The site on this target, an RNA-binding protein from Bacteroidota (possibly a single domain of it), posed a mixed chemical problem. Its largely helical surface set aliphatic side chains among polar and charged ones, so a binder had to cover hydrophobic patches without stranding polar groups. All structures and binding outcomes described here were computed, not measured.

Target sequence: MFSGNKEKKMSAAIKEWLNENNLDSKIEETRLMSEWENIVGSLINEHTVSKRIDKGVLYIKLDSASLRHELSYARDKLKNNLNKTVGKEVIINIVFT

Starting nanobody (VHH): EVQLVESGGGQVETGGSLRLSCQASGSTSSIVVMAWFRQRPGKEREFVATITLKIDLTTYGSSVKGRFTISRDNAKSTVYLQMNSLKPEDTAVYYCYAEWPGGESWGQGTQVTVSS

Computed backbone of the complex, before any changes:
């Protein structure tokens, strides 16, 4: 039924599917992070040192301890608004550092 | 484009209260943030309070935290600054600020004077 050729073609198709889904994930993550300022505004964005996503967690580094404290109370609203801008659940949590 | 009009400034004794209003008009549905800044005599303009309209996050400058409260009405076109326990060092021109993806606007300012 399946020869070595067909198995190699199926393996290549699986790898292509994984690459396509990984690329789409990175595009969605980039879009989500680019929307940060549109959610929090420029005043909070100026205190944002860096943004990155790893395994569904958005890490936000801030240069203000009081802002980290205040934003922690808005974590769920931030997550929901950011995911809404992409139209799917890209992140499952936000960590403020 | 967004236009801002402040009101509610005036003169009050130390320990008193005032409530500032800022009404936005124009393309108000696009506003991301509204804020209050102030300029004290001889000083640079400084941050007072902000509210992010999508998540209702409020933050305050350290000198006013606990005494001032920023809020908005349900229409989301007007923000308020409730100023309690006023001190002479709160004497300043208070400016309303709004921003959206295409720009920002400042109000003309309203004078607050706190007497001893």
């Amino acid at each position: 039924m399946f020869s070595g050729n067909k198995e190699k073609k199926m393996s290549a198709a699986i790898k292509e599917w994984l690459n396509e889904n990984n690329l789409d994930s990175k595009i969605e993550e980039t879009r989500l992070m680019s929307e940060w300022e549109n959610i929090v505004g420029s005043l909070i964005n100026e205190h944002t040192v860096s943004k990155r996503i790893d395994k569904g967690v958005l890490y936000i580094k801030l240069d203000s301890a009081s802002l980290r404290h205040e934003l922690s109370y808005a974590r769920d609203k931030l997550k929901n608004n950011l995911n809404k801008t992409v139209g799917k659940e890209v992140i499952i949590n936000i960590v403020f550092t | 484009e967004v236009q801002l009009v402040e009101s509610g400034g005036g003169q009050v004794e130390t320990g008193g209260s005032l409530r500032l209003s800022c009404q936005a008009s124009g393309s108000t549905s696009s506003i991301v943030v509204m804020a209050w800044f102030r300029q004290r005599p001889g000083k640079e303009r400084e941050f007072v309070a902000t509210i992010t309209l999508k998540i209702d996050l409020t933050t305050y400058g350290s000198s006013v935290k606990g005494r001032f409260t920023i809020s908005r009405d349900n229409a989301k076109s007007t923000v308020y600054l409730q100023m309690n326990s006023l001190k002479p060092e709160d004497t300043a021109v208070y400016y309303c600020y709004a921003e959206w993806p295409g720009g920002e606007s400042w109000g003309q300012g309203t004078q607050v004077t706190v007497s001893s």

Numbering is sequential along each chain. At the start, the binder's CDR2 laid Thr52 against target Val40, Ile55 against Lys77 and Leu78, and Leu57 against Glu70 and Leu71. In CDR3, Glu99 hydrogen-bonded to target Ser42, while framework Phe37 and Phe47 met target Leu43. Each candidate mutated the incumbent, the best design up to that point.

## Candidate 1: T59D

In simulations, the T59D variant was predicted to bind about as favorably as the incumbent and was not kept. The CDR2 residue exchanged contact with target Glu70 for Leu67. Binder Lys65 gained a hydrogen bond to target Ser66, and binder Tyr97 reached target Leu43, without net benefit.

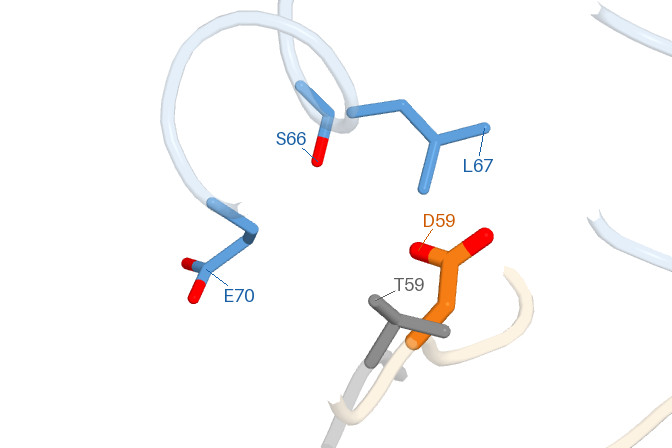
T59D beside target Ser66, Leu67 and Glu70, with the old side chain gray, the new one orange and target residues blue. Each close-up shows one of several predicted models, with close polar atoms joined by dashes; a bond that most other predictions lack is treated as absent in the text.

## Candidate 2: V33I+L57E

With V33I+L57E, the binder was predicted to hold the target far more loosely, and no reliable pose emerged. Binder Val33 had only grazed target Val40, Gly41 and Leu43, whereas Leu57 had rested against Glu70 and Leu71. An acid beside Glu70 was a plausible liability, but neither mutation was isolated.

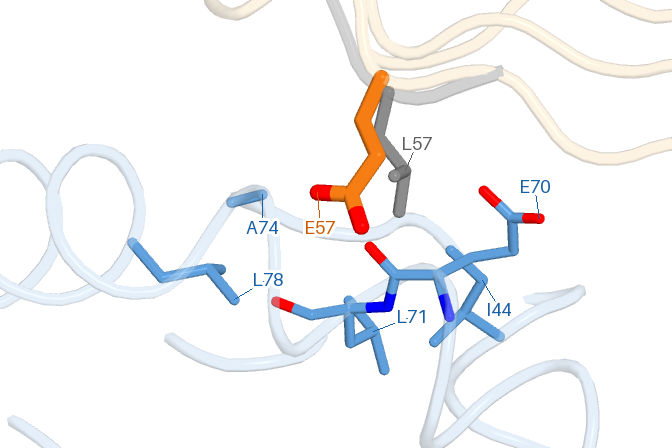
L57E laid onto the earlier design's pose, near target Ile44, Glu70, Leu71, Ala74 and Leu78.

## Candidate 3: L57D

L57D was predicted to make a far looser binder, again without a dependable pose. This single mutation presumably both removed hydrophobic cover from target Leu71 and brought a repelling charge toward Glu70.

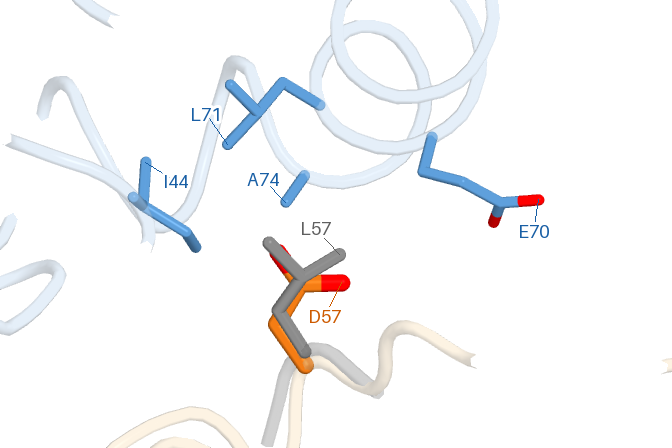
L57D laid onto the earlier design's pose, near target Ile44, Glu70, Leu71 and Ala74.

## Candidate 4: E99D

For E99D, the model predicted impaired binding and could not place the binder confidently. Binder Glu99 had lain against target Gly41 and Ser42, hydrogen-bonding to the serine's side chain and backbone. Aspartate, one methylene shorter, may have been unable to reach these partners.

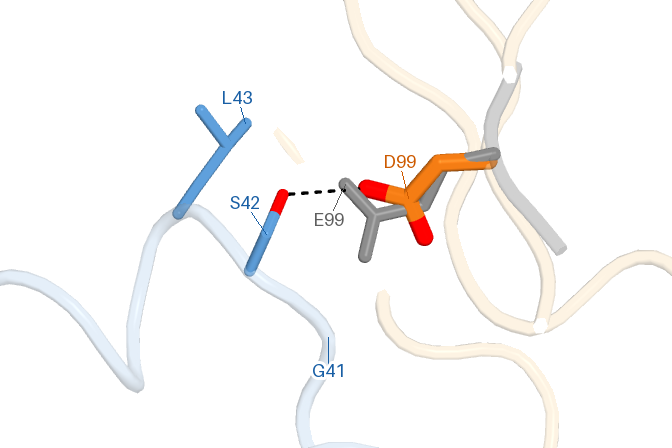
E99D with target Gly41, Ser42 and Leu43.

## Candidate 5: T52N

The T52N variant showed stronger predicted binding and became the incumbent. Where threonine had simply touched target Val40, asparagine hydrogen-bonded to the backbone of Ile39 and Val40, suggesting that an amide suited this exposed main chain.

Elsewhere, binder Lys54 gained a backbone hydrogen bond to target Asn81, and Pro101 met target Asn38. Binder Phe37 left target Leu43, and Glu99 no longer sat near the like charge of target Glu37.

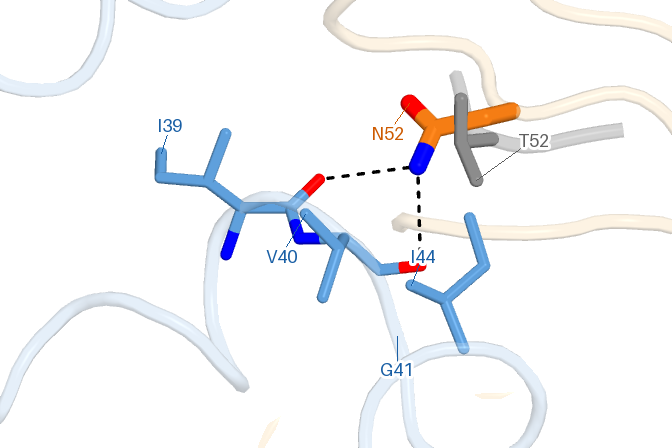
T52N with target Ile39, Val40, Gly41 and Ile44.

## Candidate 6: I55P+D56E

The expected effect of I55P+D56E was much weaker binding, with no trustworthy pose. Binder Ile55 had covered target Ala74, Lys77 and Leu78, and Asp56 had formed a salt bridge with Lys77. Glutamate preserved the charge, so proline, which shrinks the side chain and constrains the loop, was the likelier cause.

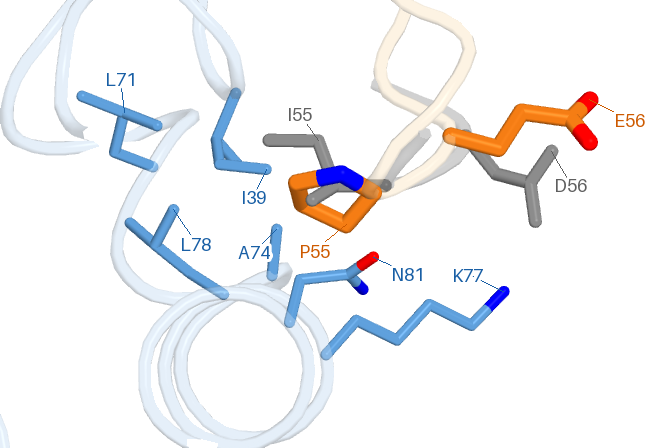
I55P+D56E laid onto the earlier design's pose, near target Ile39, Leu71, Ala74, Lys77, Leu78 and Asn81.

## Candidate 7: V33N

The V33N variant was predicted to bind less favorably than the incumbent. The CDR1 asparagine replaced faint contacts to target Val40 and Gly41 with a hydrogen bond to the Val40 backbone, and binder Thr50 reached target Leu43. However, binder Lys54 lost its bond to target Asn81. The contacts did not clearly explain the net loss.

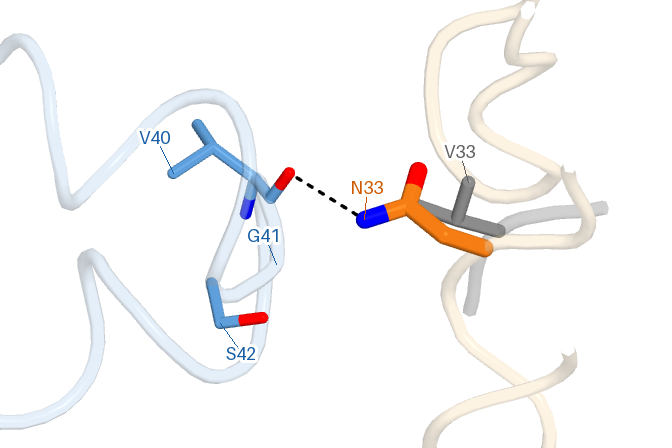
V33N with target Val40, Gly41 and Ser42.

## Candidate 8: K54P

With K54P, the binder was expected to hold the target more loosely. The backbone hydrogen bond from binder Lys54 to target Asn81 gave way to marginal contact with Ile39 and Asn81. Proline lacks a backbone NH and restricts loop geometry, either of which could have mattered.

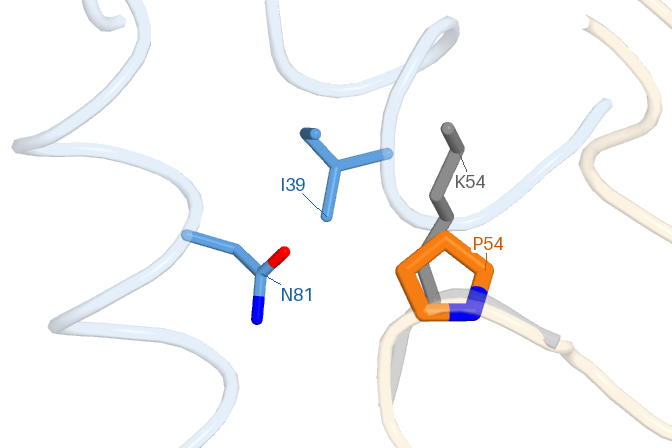
K54P with target Ile39 and Asn81.

## Candidate 9: L57V

L57V was predicted to make a tighter binder and was carried forward. Leucine had pressed against target Glu70 and Leu71, while valine only brushed those two, Ile44 and Ala74. The position stayed nonpolar, but the lighter contacts did not explain the gain.

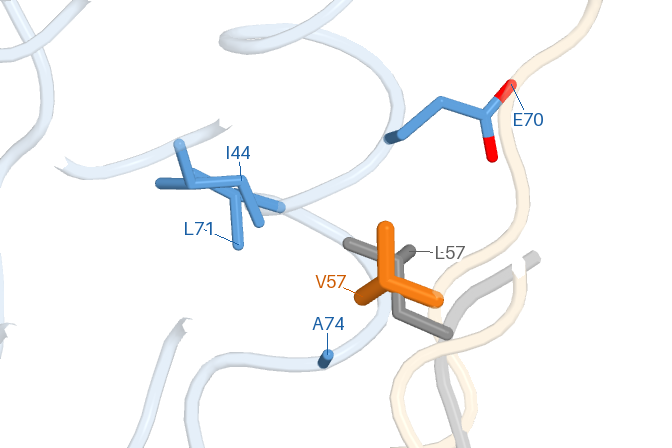
L57V with target Ile44, Glu70, Leu71 and Ala74.

## Candidate 10: T50M+V57M

The model predicted improved binding for T50M+V57M, which became the incumbent. Binder Met57 made fuller contact with target Ile44, Glu70 and Leu71 than valine had, while Met50 touched Leu43 more lightly than threonine had. Binder Thr59 also reached target Leu67. Flexible methionine may have fitted the hydrophobic patch well, though the gain belonged to the pair.

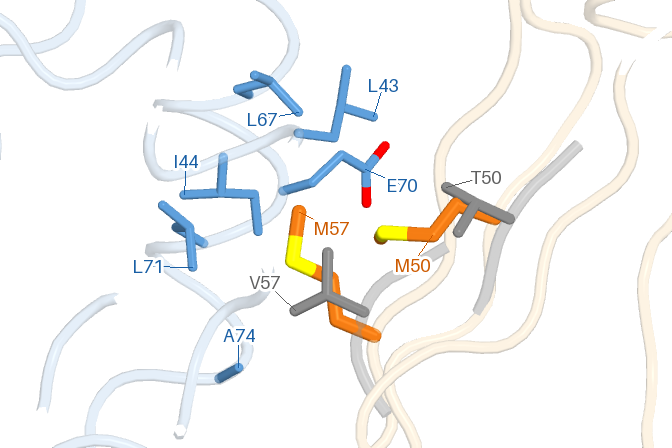
T50M+V57M with target Leu43, Ile44, Leu67, Glu70, Leu71 and Ala74.

## Candidate 11: P101Y

Predicted binding of the P101Y variant was far weaker than the incumbent's. Tyrosine kept the CDR3 contact with target Asn38, but binder Phe47 lost target Leu43 and Thr59 lost Leu67. These distant losses suggested that the larger ring, or the removal of proline's rigidity, shifted the binder.

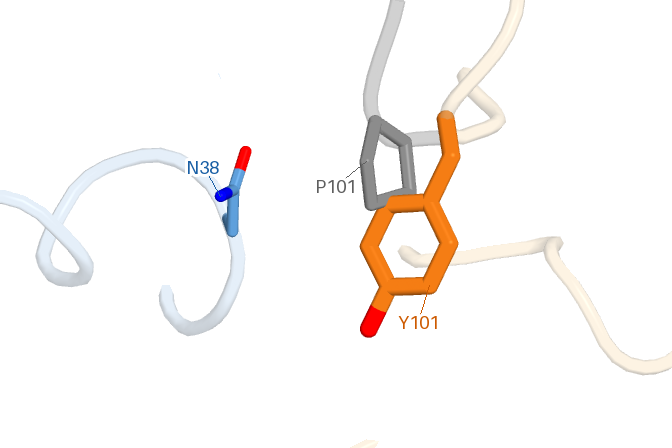
P101Y with target Asn38.

## Candidate 12: K54P+M57L

The computed effect of K54P+M57L was weaker binding. Proline again forfeited the backbone bond to target Asn81, and leucine kept Glu70 and Leu71 but lost Ile44. New contacts from binder Phe37 to target Leu43 and Met50 to Ile44 did not compensate. K54P had already been unfavorable alone, leaving leucine's share uncertain.

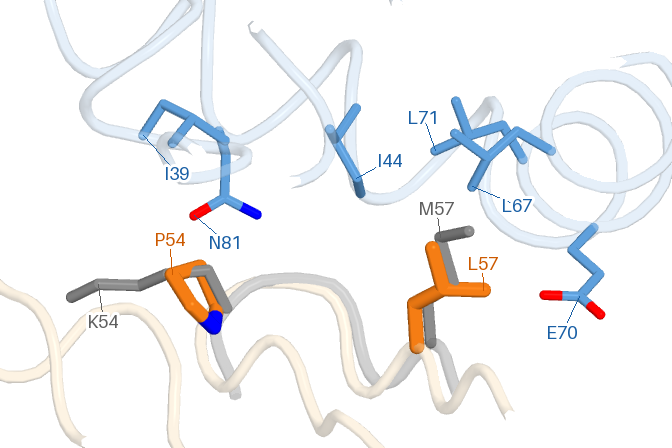
K54P+M57L with target Ile39, Ile44, Leu67, Glu70, Leu71 and Asn81.

## Candidate 13: E99Q

In simulations of the complex, E99Q was predicted to bind less favorably than the incumbent. Glutamine still touched target Ser42 and bonded to its backbone, but lost the side-chain hydrogen bond and the Gly41 contact. Taken with E99D, this suggested that the position needed both glutamate's length and its carboxylate.

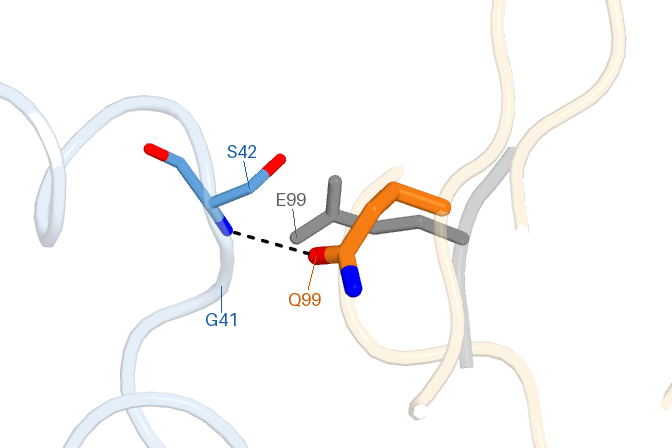
E99Q with target Gly41 and Ser42.

## Candidate 14: V32I

With V32I, predicted binding stayed about as before, and the incumbent stood. The CDR1 isoleucine kept target Asn38 but lost Ile39, while binder Phe37 regained target Leu43. The extra carbon apparently offered little.

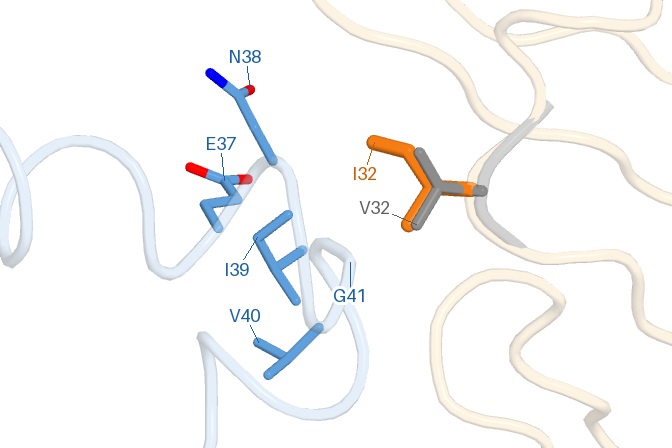
V32I with target Glu37, Asn38, Ile39, Val40 and Gly41.

## Candidate 15: I55G+Y97M

I55G+Y97M was predicted to make a far looser binder, whose placement was uncertain. Glycine removed the side chain that had covered target Ala74, Lys77 and Leu78, whereas binder Tyr97 had only skimmed target Ser42. Losing Ile55 seemed the likelier cause, although it was not tested alone.

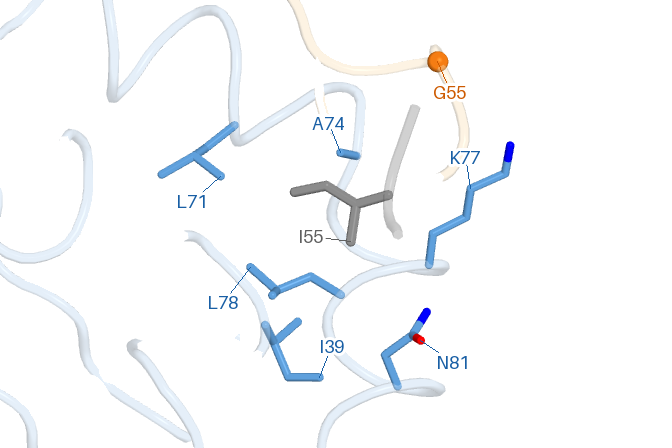
I55G laid onto the earlier design's pose, near target Ile39, Leu71, Ala74, Lys77, Leu78 and Asn81.

## Candidate 16: D56E

For D56E, the model predicted essentially unaltered binding, and aspartate was retained. Both acids lay against target Lys77 and formed a salt bridge with it. This tolerance, though seen in a later background, pointed further toward proline as the problem in I55P+D56E.

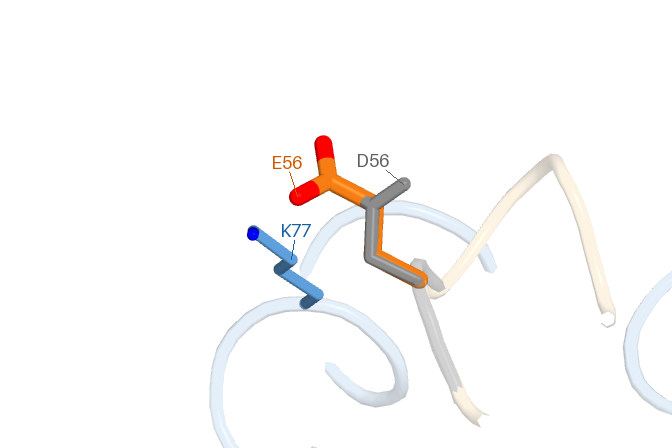
D56E with target Lys77.

## Candidate 17: V33N+T59D

The V33N+T59D variant showed stronger predicted binding and replaced the incumbent. Binder Asn33 again bonded to the target Val40 backbone, which valine had only grazed. Asp59 kept threonine's contact with target Leu67 and added a hydrogen bond to Ser66, despite the nearby charge of Glu70.

Binder Met50 gained target Ile44, Tyr97 gained Leu43, and Glu99 bonded to the Leu43 backbone. Binder Val32, Phe47 and Lys54 lost their respective interactions with target Asn38, Leu43 and Asn81. Neither mutation had helped alone in earlier backgrounds, so the benefit may have depended on their pairing or on the intervening changes.

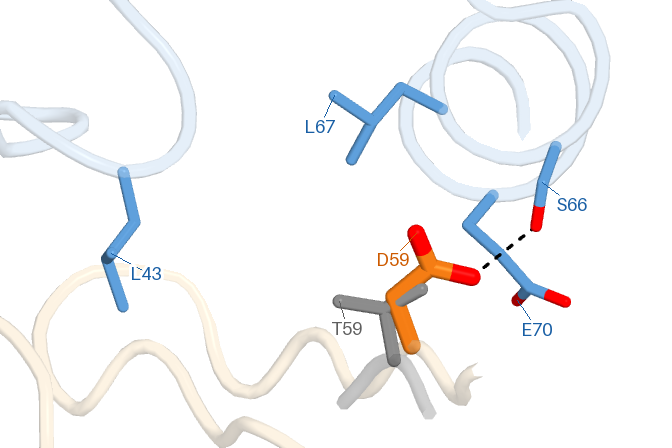
T59D with target Leu43, Ser66, Leu67 and Glu70.

## What the predictions favored

The best design was candidate 17, carrying V33N+T50M+T52N+L57M+T59D. Its predicted binding was far better than the starting nanobody's, and its interface was modelled with confidence.

Final sequence: EVQLVESGGGQVETGGSLRLSCQASGSTSSIVNMAWFRQRPGKEREFVAMINLKIDMTDYGSSVKGRFTISRDNAKSTVYLQMNSLKPEDTAVYYCYAEWPGGESWGQGTQVTVSS

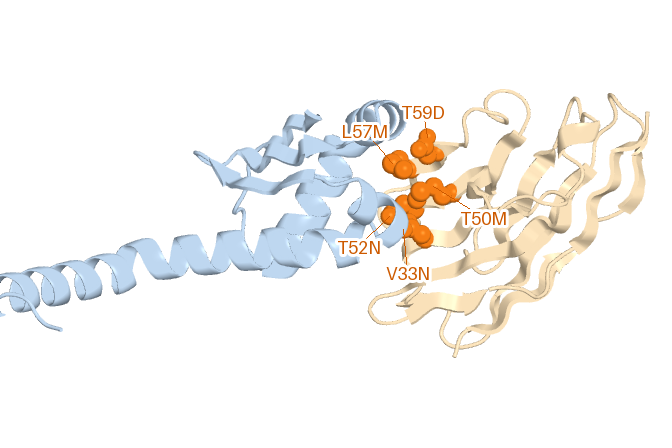
The final complex, with the target pale blue, the binder pale orange and side chains that differ from the start shown as orange spheres.

The predictions favored polar partners for the target's backbone from Ile39 to Leu43. Binder Asn52 and Glu99 were the best-supported choices, with Asn33 helpful only in combination. They also favored nonpolar cover from CDR2: Ile55 over target Ala74, Lys77 and Leu78, Met57 over Ile44, Glu70 and Leu71, and Met50 over Leu43 and Ile44. Binder Phe37 and Tyr97 further covered target Leu43. Either acid at binder position 56 suited target Lys77, while Asp59 reached target Ser66 in the final context.

The predictions argued against an acid at binder position 57, proline at 54, aspartate or glutamine at 99, and tyrosine in place of Pro101. Proline or glycine at 55 also looked harmful, though each was tested only alongside another mutation.